Engineer: The target is a PqqD family protein from Chloroflexota: MSQRPRREPDYCLEVIDNELLLFHPARTQILYCNETASLIWQLCDGQRSSEEITALLAAAFPQAAETIAADVAATLQQFMQQGAIEWV

The starting design is a 67-residue minibinder: QNNNKLSPKKLRKIERALEKFLKIYQDLTEEAVEEAGGAHAEEILAEGARKKRLLTKQFYEIVDAQQ

In silico complex, binder last:
Amino acid sequence: MSQRPRREPDYCLEVIDNELLLFHPARTQILYCNETASLIWQLCDGQRSSEEITALLAAAFPQAAETIAADVAATLQQFMQQGAIEWV
Amino acid sequence: QNNNKLSPKKLRKIERALEKFLKIYQDLTEEAVEEAGGAHAEEILAEGARKKRLLTKQFYEIVDAQQ
Repeated sequence: MSQRPRREPDYCLEVIDNELLLFHPARTQILYCNETASLIWQLCDGQRSSEEITALLAAAFPQAAETIAADVAATLQQFMQQGAIEWV
Repeated sequence: QNNNKLSPKKLRKIERALEKFLKIYQDLTEEAVEEAGGAHAEEILAEGARKKRLLTKQFYEIVDAQQ
């Protein structure tokens, strides 16, 4: 069964170029997302599996397609460790 | 290039975002003091200051990681 990442609620976002700073007031937490992590974060809507996220990014960035699956997996694991997403 | 180094211009944008985040937290802290009717104000303000220091520390860790 494919797990589907969903952003935790209540992050305040500041967009800086194609990157994000995420701020969670109740958790007293600030996170930085580079361009790739920002795209992944925005696709974590609880309706897309990690495989679907990978496929979308591979289609959008075909020159990076060989590394995208590993990048998505690593980024989602980091988000999970930071409490930025949950699996649904 | 795999260099994720922050330009001075981008660093200024990130620092302004931190200022916005600290302002939001300061406003929430002041709201908590008001909701308590002034009770425990010193404790609430001290907790807020501690948490702002933690946010600032996290910010500089992020900046250092981008060197």

Where do they meet?

Analyst: Two binder helices lie across the target's strands, where Ile16, Leu21, Phe23, Ile30 and Tyr32 form a hydrophobic surface bordered by Thr28 and the acidic Glu14, Asp17 and Glu19. Every structure here is a model, and every outcome a prediction rather than a measurement.

Engineer: Up, down or flat: how does Lys10Ser, in the binder's first helix, affect predicted binding?

Analyst: Flat. Serine gives up a salt bridge to target Glu19 and only grazes Ile16 and Asp17. The bridge may be dispensable, though new hydrogen bonds from binder Tyr25 could compensate.

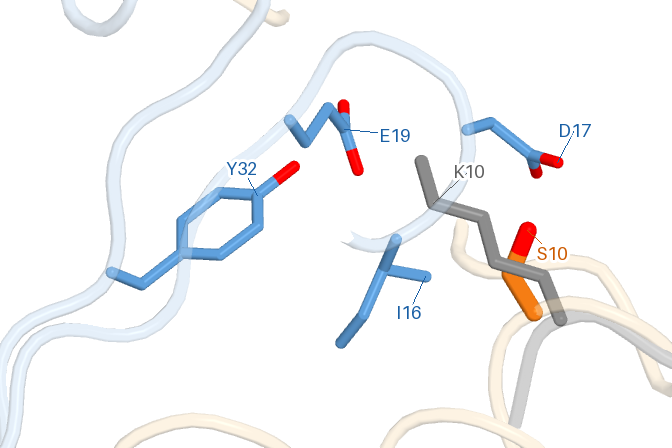
Lys10Ser, with the old side chain gray, the new one orange, and target Ile16, Asp17, Glu19 and Tyr32 blue. Only one of the repeated predictions is pictured each time, with dashes for its possible hydrogen bonds; the text counts only contacts that most of the models share.

Engineer: Would Gln58Asn, in the second helix, be a predicted gain or loss?

Analyst: Neither one. Glutamine hydrogen-bonds to the backbone of target Thr28 and Ile30. The shorter asparagine loses those bonds at no apparent cost.

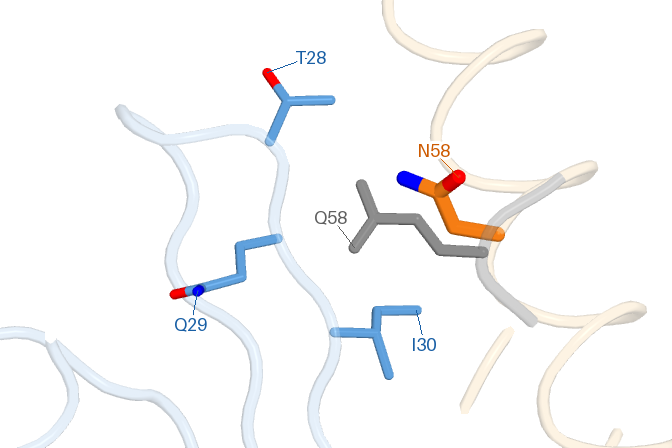
Gln58Asn beside target Thr28, Gln29 and Ile30.

Engineer: Would the Ile62Val mutant lose its grip?

Analyst: No, its predicted grip stays about the same. This second-helix isoleucine touches target Ile30, Leu31 and Tyr32. The smaller valine keeps only Tyr32, which seems sufficient.

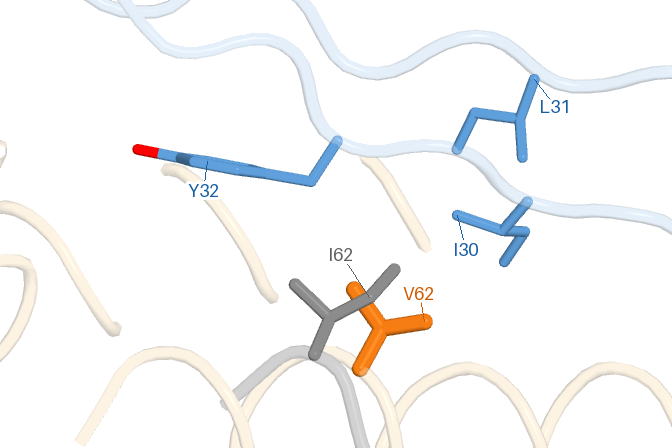
Ile62Val beside target Ile30, Leu31 and Tyr32.

Engineer: Up, down or flat for Phe21Ile with Leu55Glu?

Analyst: Predicted binding goes down. From opposite helices, the original residues both contact target Phe23 and Ile30. The mutant cannot be placed reliably, so lost hydrophobic packing is only an inference, and neither mutation can be singled out.

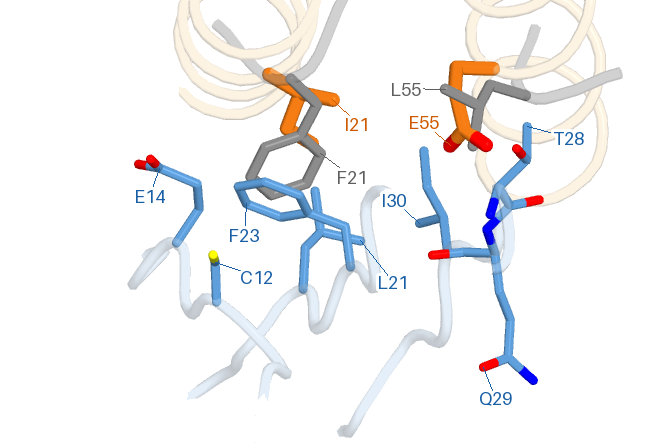
Phe21Ile and Leu55Glu near target Glu14, Leu21, Phe23, Thr28 and Ile30.

Engineer: Is Leu55Arg alone a gain or a loss?

Analyst: A large predicted loss. Leucine nestles among target Phe23, Thr28, Gln29 and Ile30. A long, charged side chain probably suits that space poorly, though the mutant's binding arrangement is uncertain.

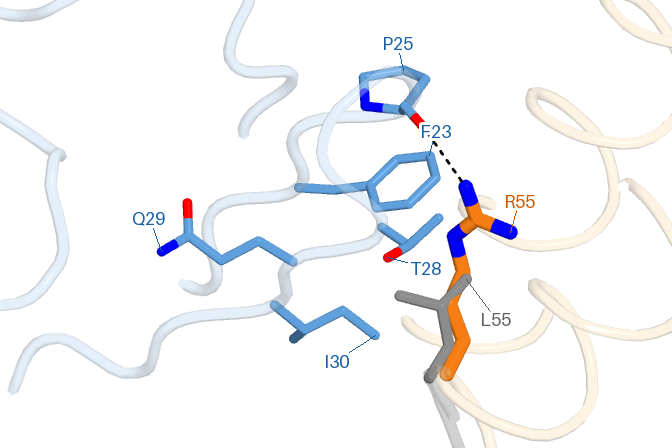
Leu55Arg near target Phe23, Thr28, Gln29 and Ile30.

Engineer: Would Lys51Arg, in the second helix, loosen the grip?

Analyst: No, it is predicted to tighten, and this mutant replaces the start as the working design. Both side chains touch target Thr28. Binder Tyr25 gains hydrogen bonds to target Thr28 and the Pro25 backbone, but those also appear with Lys10Ser, so they don't fully explain the gain.

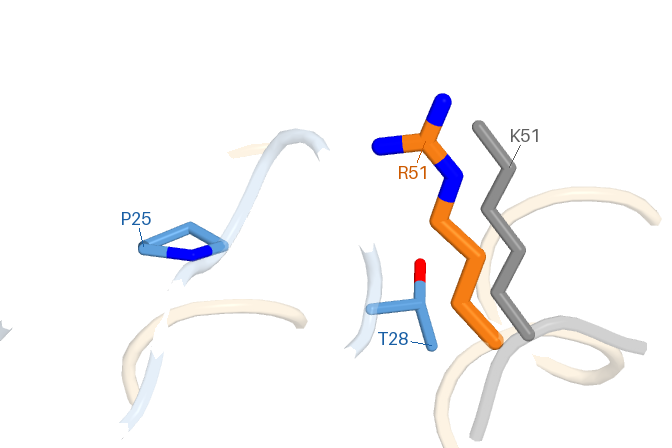
Lys51Arg beside target Pro25 and Thr28.

Engineer: Which way does Ile14Leu, in the first helix, move predicted binding?

Analyst: Sharply up, and it joins the working design. Either isomer rests against target Ile16 and Leu21. Now, however, binder Phe59 reaches target Leu21 and Ile30, and binder Phe21 reaches target Leu13. Leucine branches farther from the backbone, which may let the surrounding hydrophobic residues settle together.

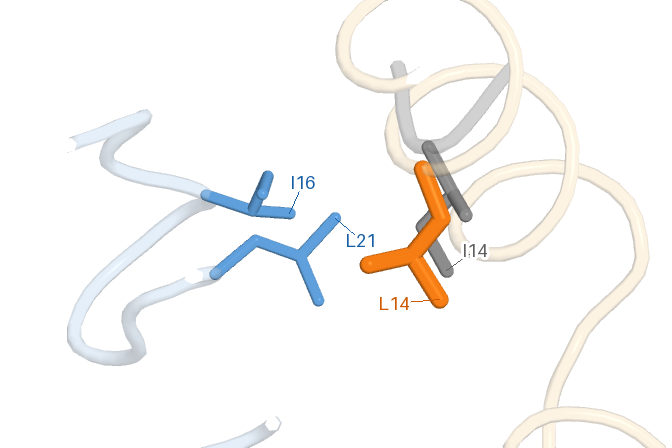
Ile14Leu beside target Ile16 and Leu21.

Engineer: Would Phe21Arg be a gain or a loss?

Analyst: A predicted loss. The ring spans target Cys12, Leu13, Glu14, Leu21, Phe23 and Ile30. Arginine forms a salt bridge with Glu14 but lets go of target Leu13, Leu21 and Ile30. The charge pair apparently cannot repay that lost packing.

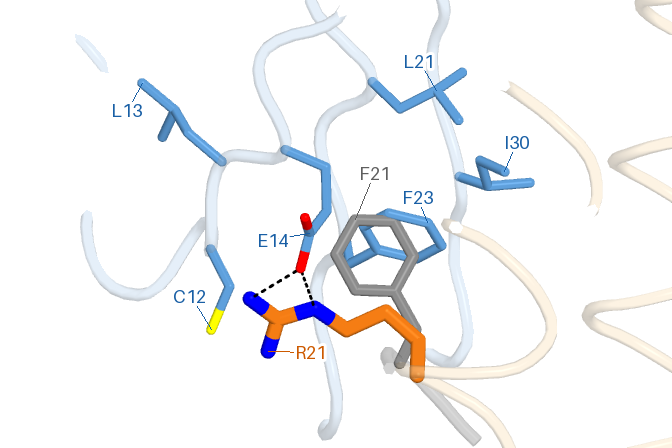
Phe21Arg among target Leu13, Glu14, Leu21, Phe23 and Ile30.

Engineer: Would the Leu55Pro mutant lose its grip?

Analyst: Yes, its predicted grip loosens greatly. Proline retains target Phe23 and Ile30 but loses Gln29, while binder Tyr25 and Gln58 lose hydrogen bonds to target Thr28. Lacking a backbone amide hydrogen, proline may distort the helix.

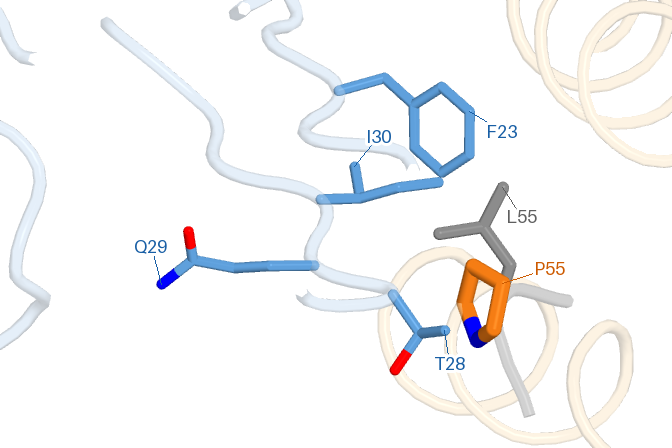
Leu55Pro near target Phe23, Thr28, Gln29 and Ile30.

Engineer: Up, down or flat for Lys10Trp?

Analyst: Flat, by prediction. In the working design, lysine has a salt bridge to target Glu19 and a hydrogen bond to Tyr32. Tryptophan instead hydrogen-bonds to Glu19 and leans on Tyr32. As with serine, the position seems tolerant.

{FIG10 is not used here}

Engineer: And Phe21Leu?

Analyst: That mutant comes before Lys10Trp in the series, and is compared with the same working design. Its predicted binding goes down. Of the ring's partners, leucine keeps only target Phe23 and Ile30, and binder Phe59 loses target Leu21 and Ile30. Hydrophobicity without the ring's breadth seems insufficient.

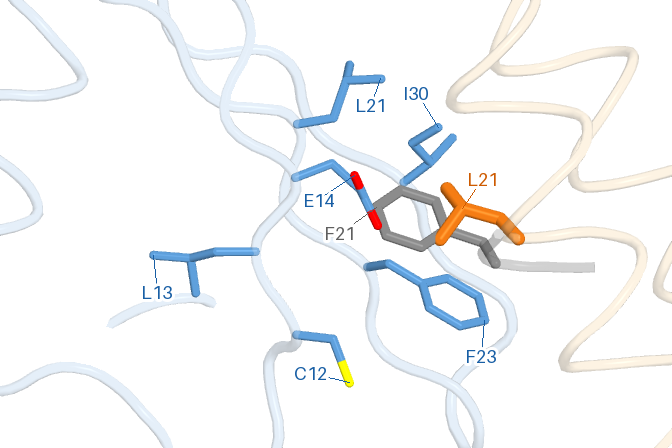
Phe21Leu among target Glu14, Leu21, Phe23 and Ile30.

Engineer: Is Lys10Trp carried forward?

Analyst: No, the working design keeps its lysine.

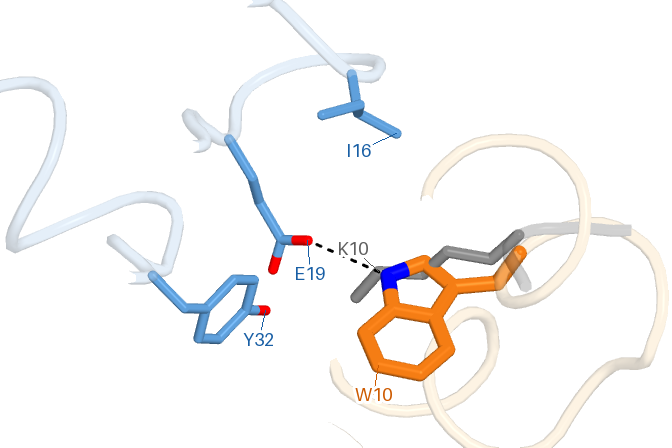
Lys10Trp beside target Ile16, Glu19 and Tyr32.

Engineer: Would Gln58Met loosen the grip?

Analyst: No, the modelled grip is about the same. Methionine cannot make glutamine's backbone hydrogen bonds, but lies along target Thr28, Gln29 and Ile30. Again those bonds look optional.

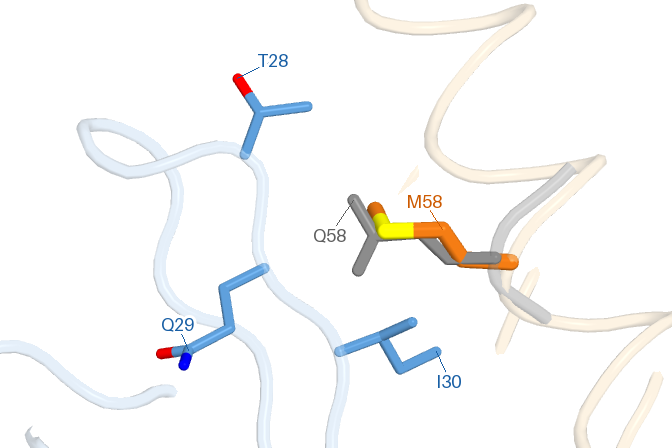
Gln58Met beside target Thr28, Gln29 and Ile30.

Engineer: Does Phe21Val send predicted binding up, down or nowhere?

Analyst: Down. Valine reaches only target Phe23 and Ile30, and binder Leu14 shifts from target Leu21 to Tyr32. Like leucine, it probably covers too little of the surface the ring occupies.

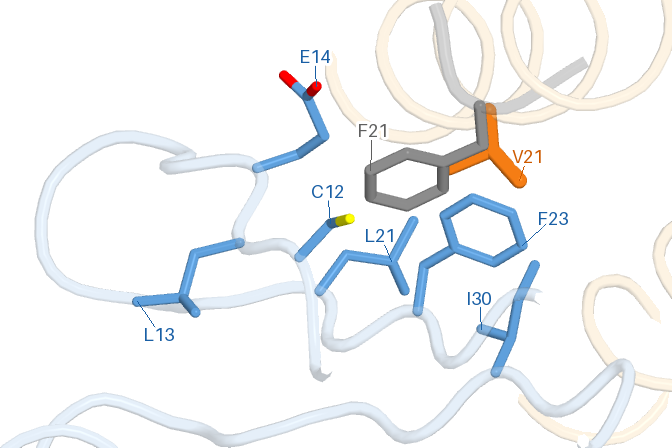
Phe21Val among target Glu14, Leu21, Phe23 and Ile30.

Engineer: Is Lys20Arg with Leu55Phe a gain or a loss?

Analyst: A large predicted loss. On the first helix, arginine preserves lysine's salt bridge to target Glu14. Phenylalanine trades target Ile30 for Thr28, and binder Tyr25 loses its hydrogen bonds. Crowding by the ring is plausible, but neither mutation is isolated.

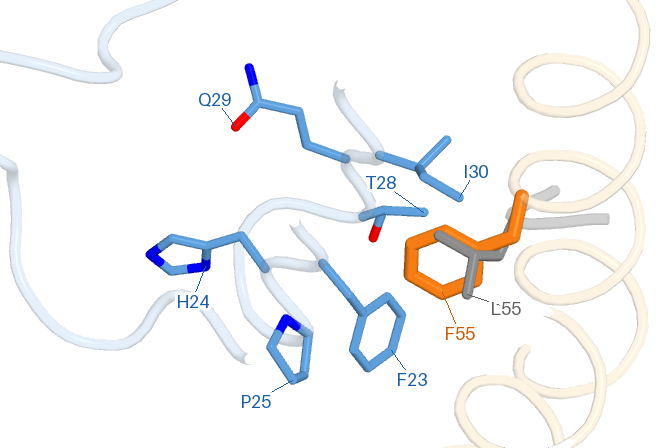
Leu55Phe near target Phe23, Pro25, Thr28, Gln29 and Ile30.

Engineer: Would the Gln58Ser mutant lose its grip?

Analyst: No, little change is predicted. Serine drops the backbone hydrogen bonds and merely brushes target Ile30, suggesting that length matters little here.

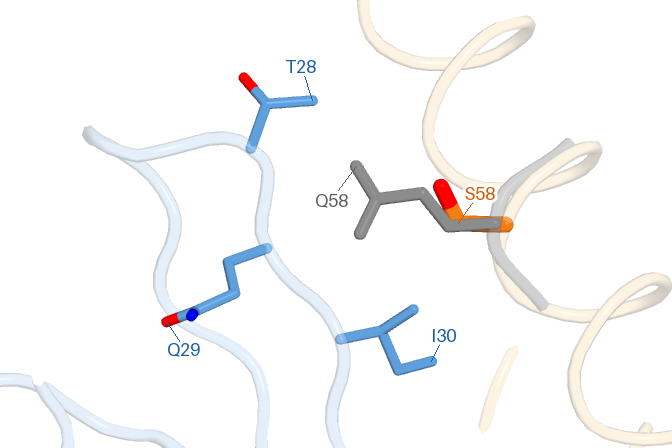
Gln58Ser beside target Thr28, Gln29 and Ile30.

Engineer: Up, down or flat for Gln58Ile?

Analyst: Predicted binding is flat. Isoleucine touches target Thr28 without glutamine's hydrogen bonds or its Ile30 contact. Even a branched, nonpolar residue seems acceptable.

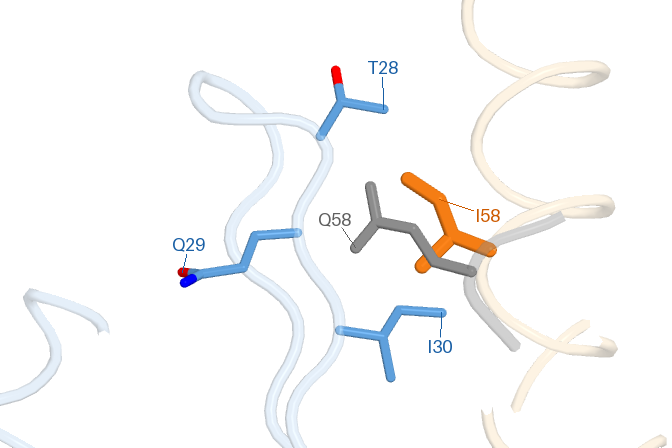
Gln58Ile beside target Thr28, Gln29 and Ile30.

Engineer: Would Leu54Ile with Gln66Leu, both in the second helix, be a gain or a loss?

Analyst: A predicted gain, and both enter the working design. Isoleucine sits against target Thr28, which the old leucine hardly reaches. At position 66, leucine keeps glutamine's contact with target Tyr32 while offering the ring a more hydrophobic partner. Either mutation, or both, could be responsible.

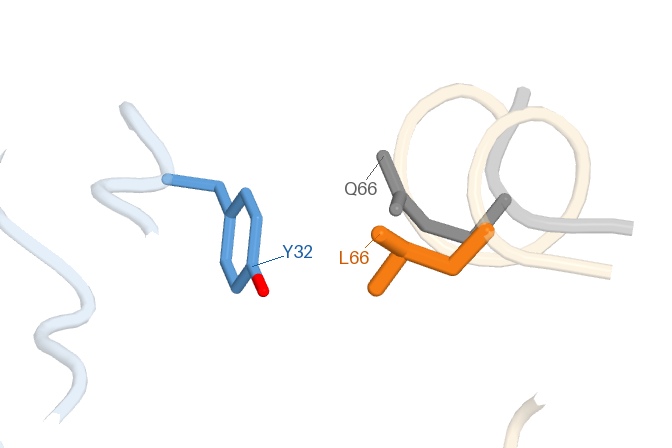
Gln66Leu beside target Tyr32.

Engineer: Would Arg51Glu with Ile54Leu loosen the grip?

Analyst: Yes, it is expected to loosen. Both positions still touch target Thr28, and glutamate even adds a hydrogen bond to it, so the contacts don't explain the loss. The charge reversal cannot be separated from the return to leucine.

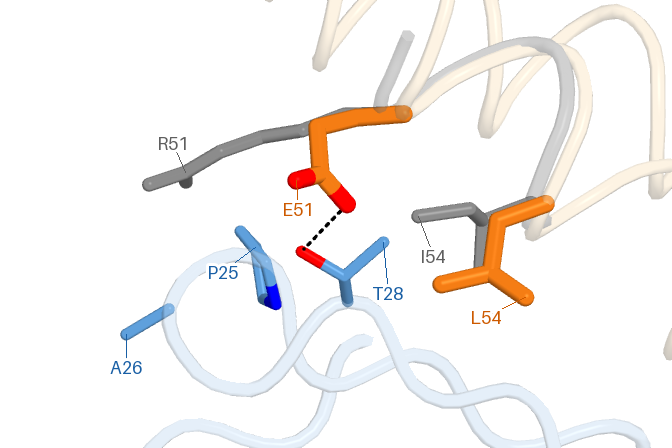
Arg51Glu and Ile54Leu near target Pro25, Ala26 and Thr28.

Engineer: Up, down or flat for Ile62Phe?

Analyst: Predicted binding goes down. Phenylalanine keeps target Tyr32 but exchanges Ile30 for Leu21. Since valine is tolerated here, the ring may simply be too bulky.

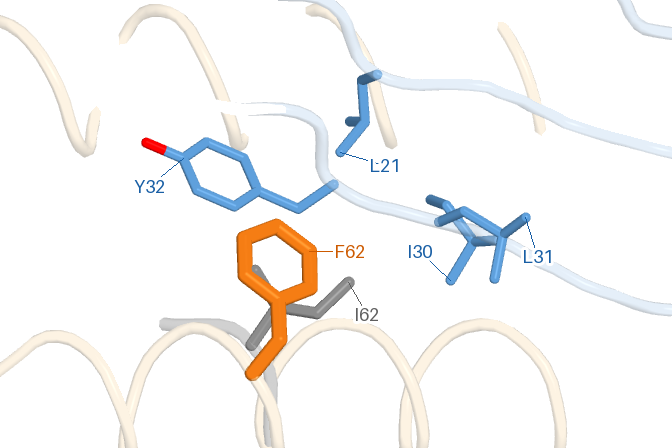
Ile62Phe near target Leu21, Ile30, Leu31 and Tyr32.

Engineer: Which design is best overall?

Analyst: The one carrying Ile14Leu, Lys51Arg, Leu54Ile and Gln66Leu. Its interface is confidently modelled, and it is predicted to bind far better than the start: QNNNKLSPKKLRKLERALEKFLKIYQDLTEEAVEEAGGAHAEEILAEGARRKRILTKQFYEIVDALQ

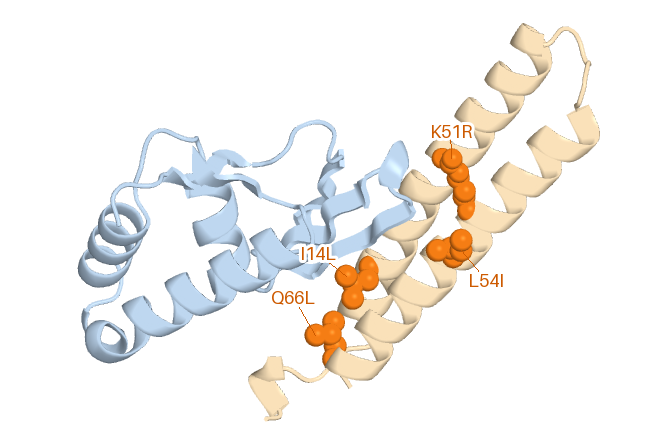
The final complex, with the target pale blue, the binder pale orange and the side chains that differ from the start as orange spheres.

Engineer: What does this target want from a binder?

Analyst: The predictions favor closely fitted hydrophobic side chains over target Ile16, Leu21, Phe23 and Ile30. On the binder, that means leucine at 14, phenylalanine at 21 and leucine at 55, supported by Phe59 and by isoleucine or valine at 62. They also favor arginine at 51 beside target Thr28 and, taken as a pair, isoleucine at 54 and leucine at 66. Binder positions 10 and 58 accept varied side chains despite their polar contacts.

They disfavor smaller or charged residues at 21, arginine or proline at 55, and phenylalanine at 62. Glutamate or phenylalanine at 55 and glutamate at 51 also look risky, though each appears only alongside another mutation.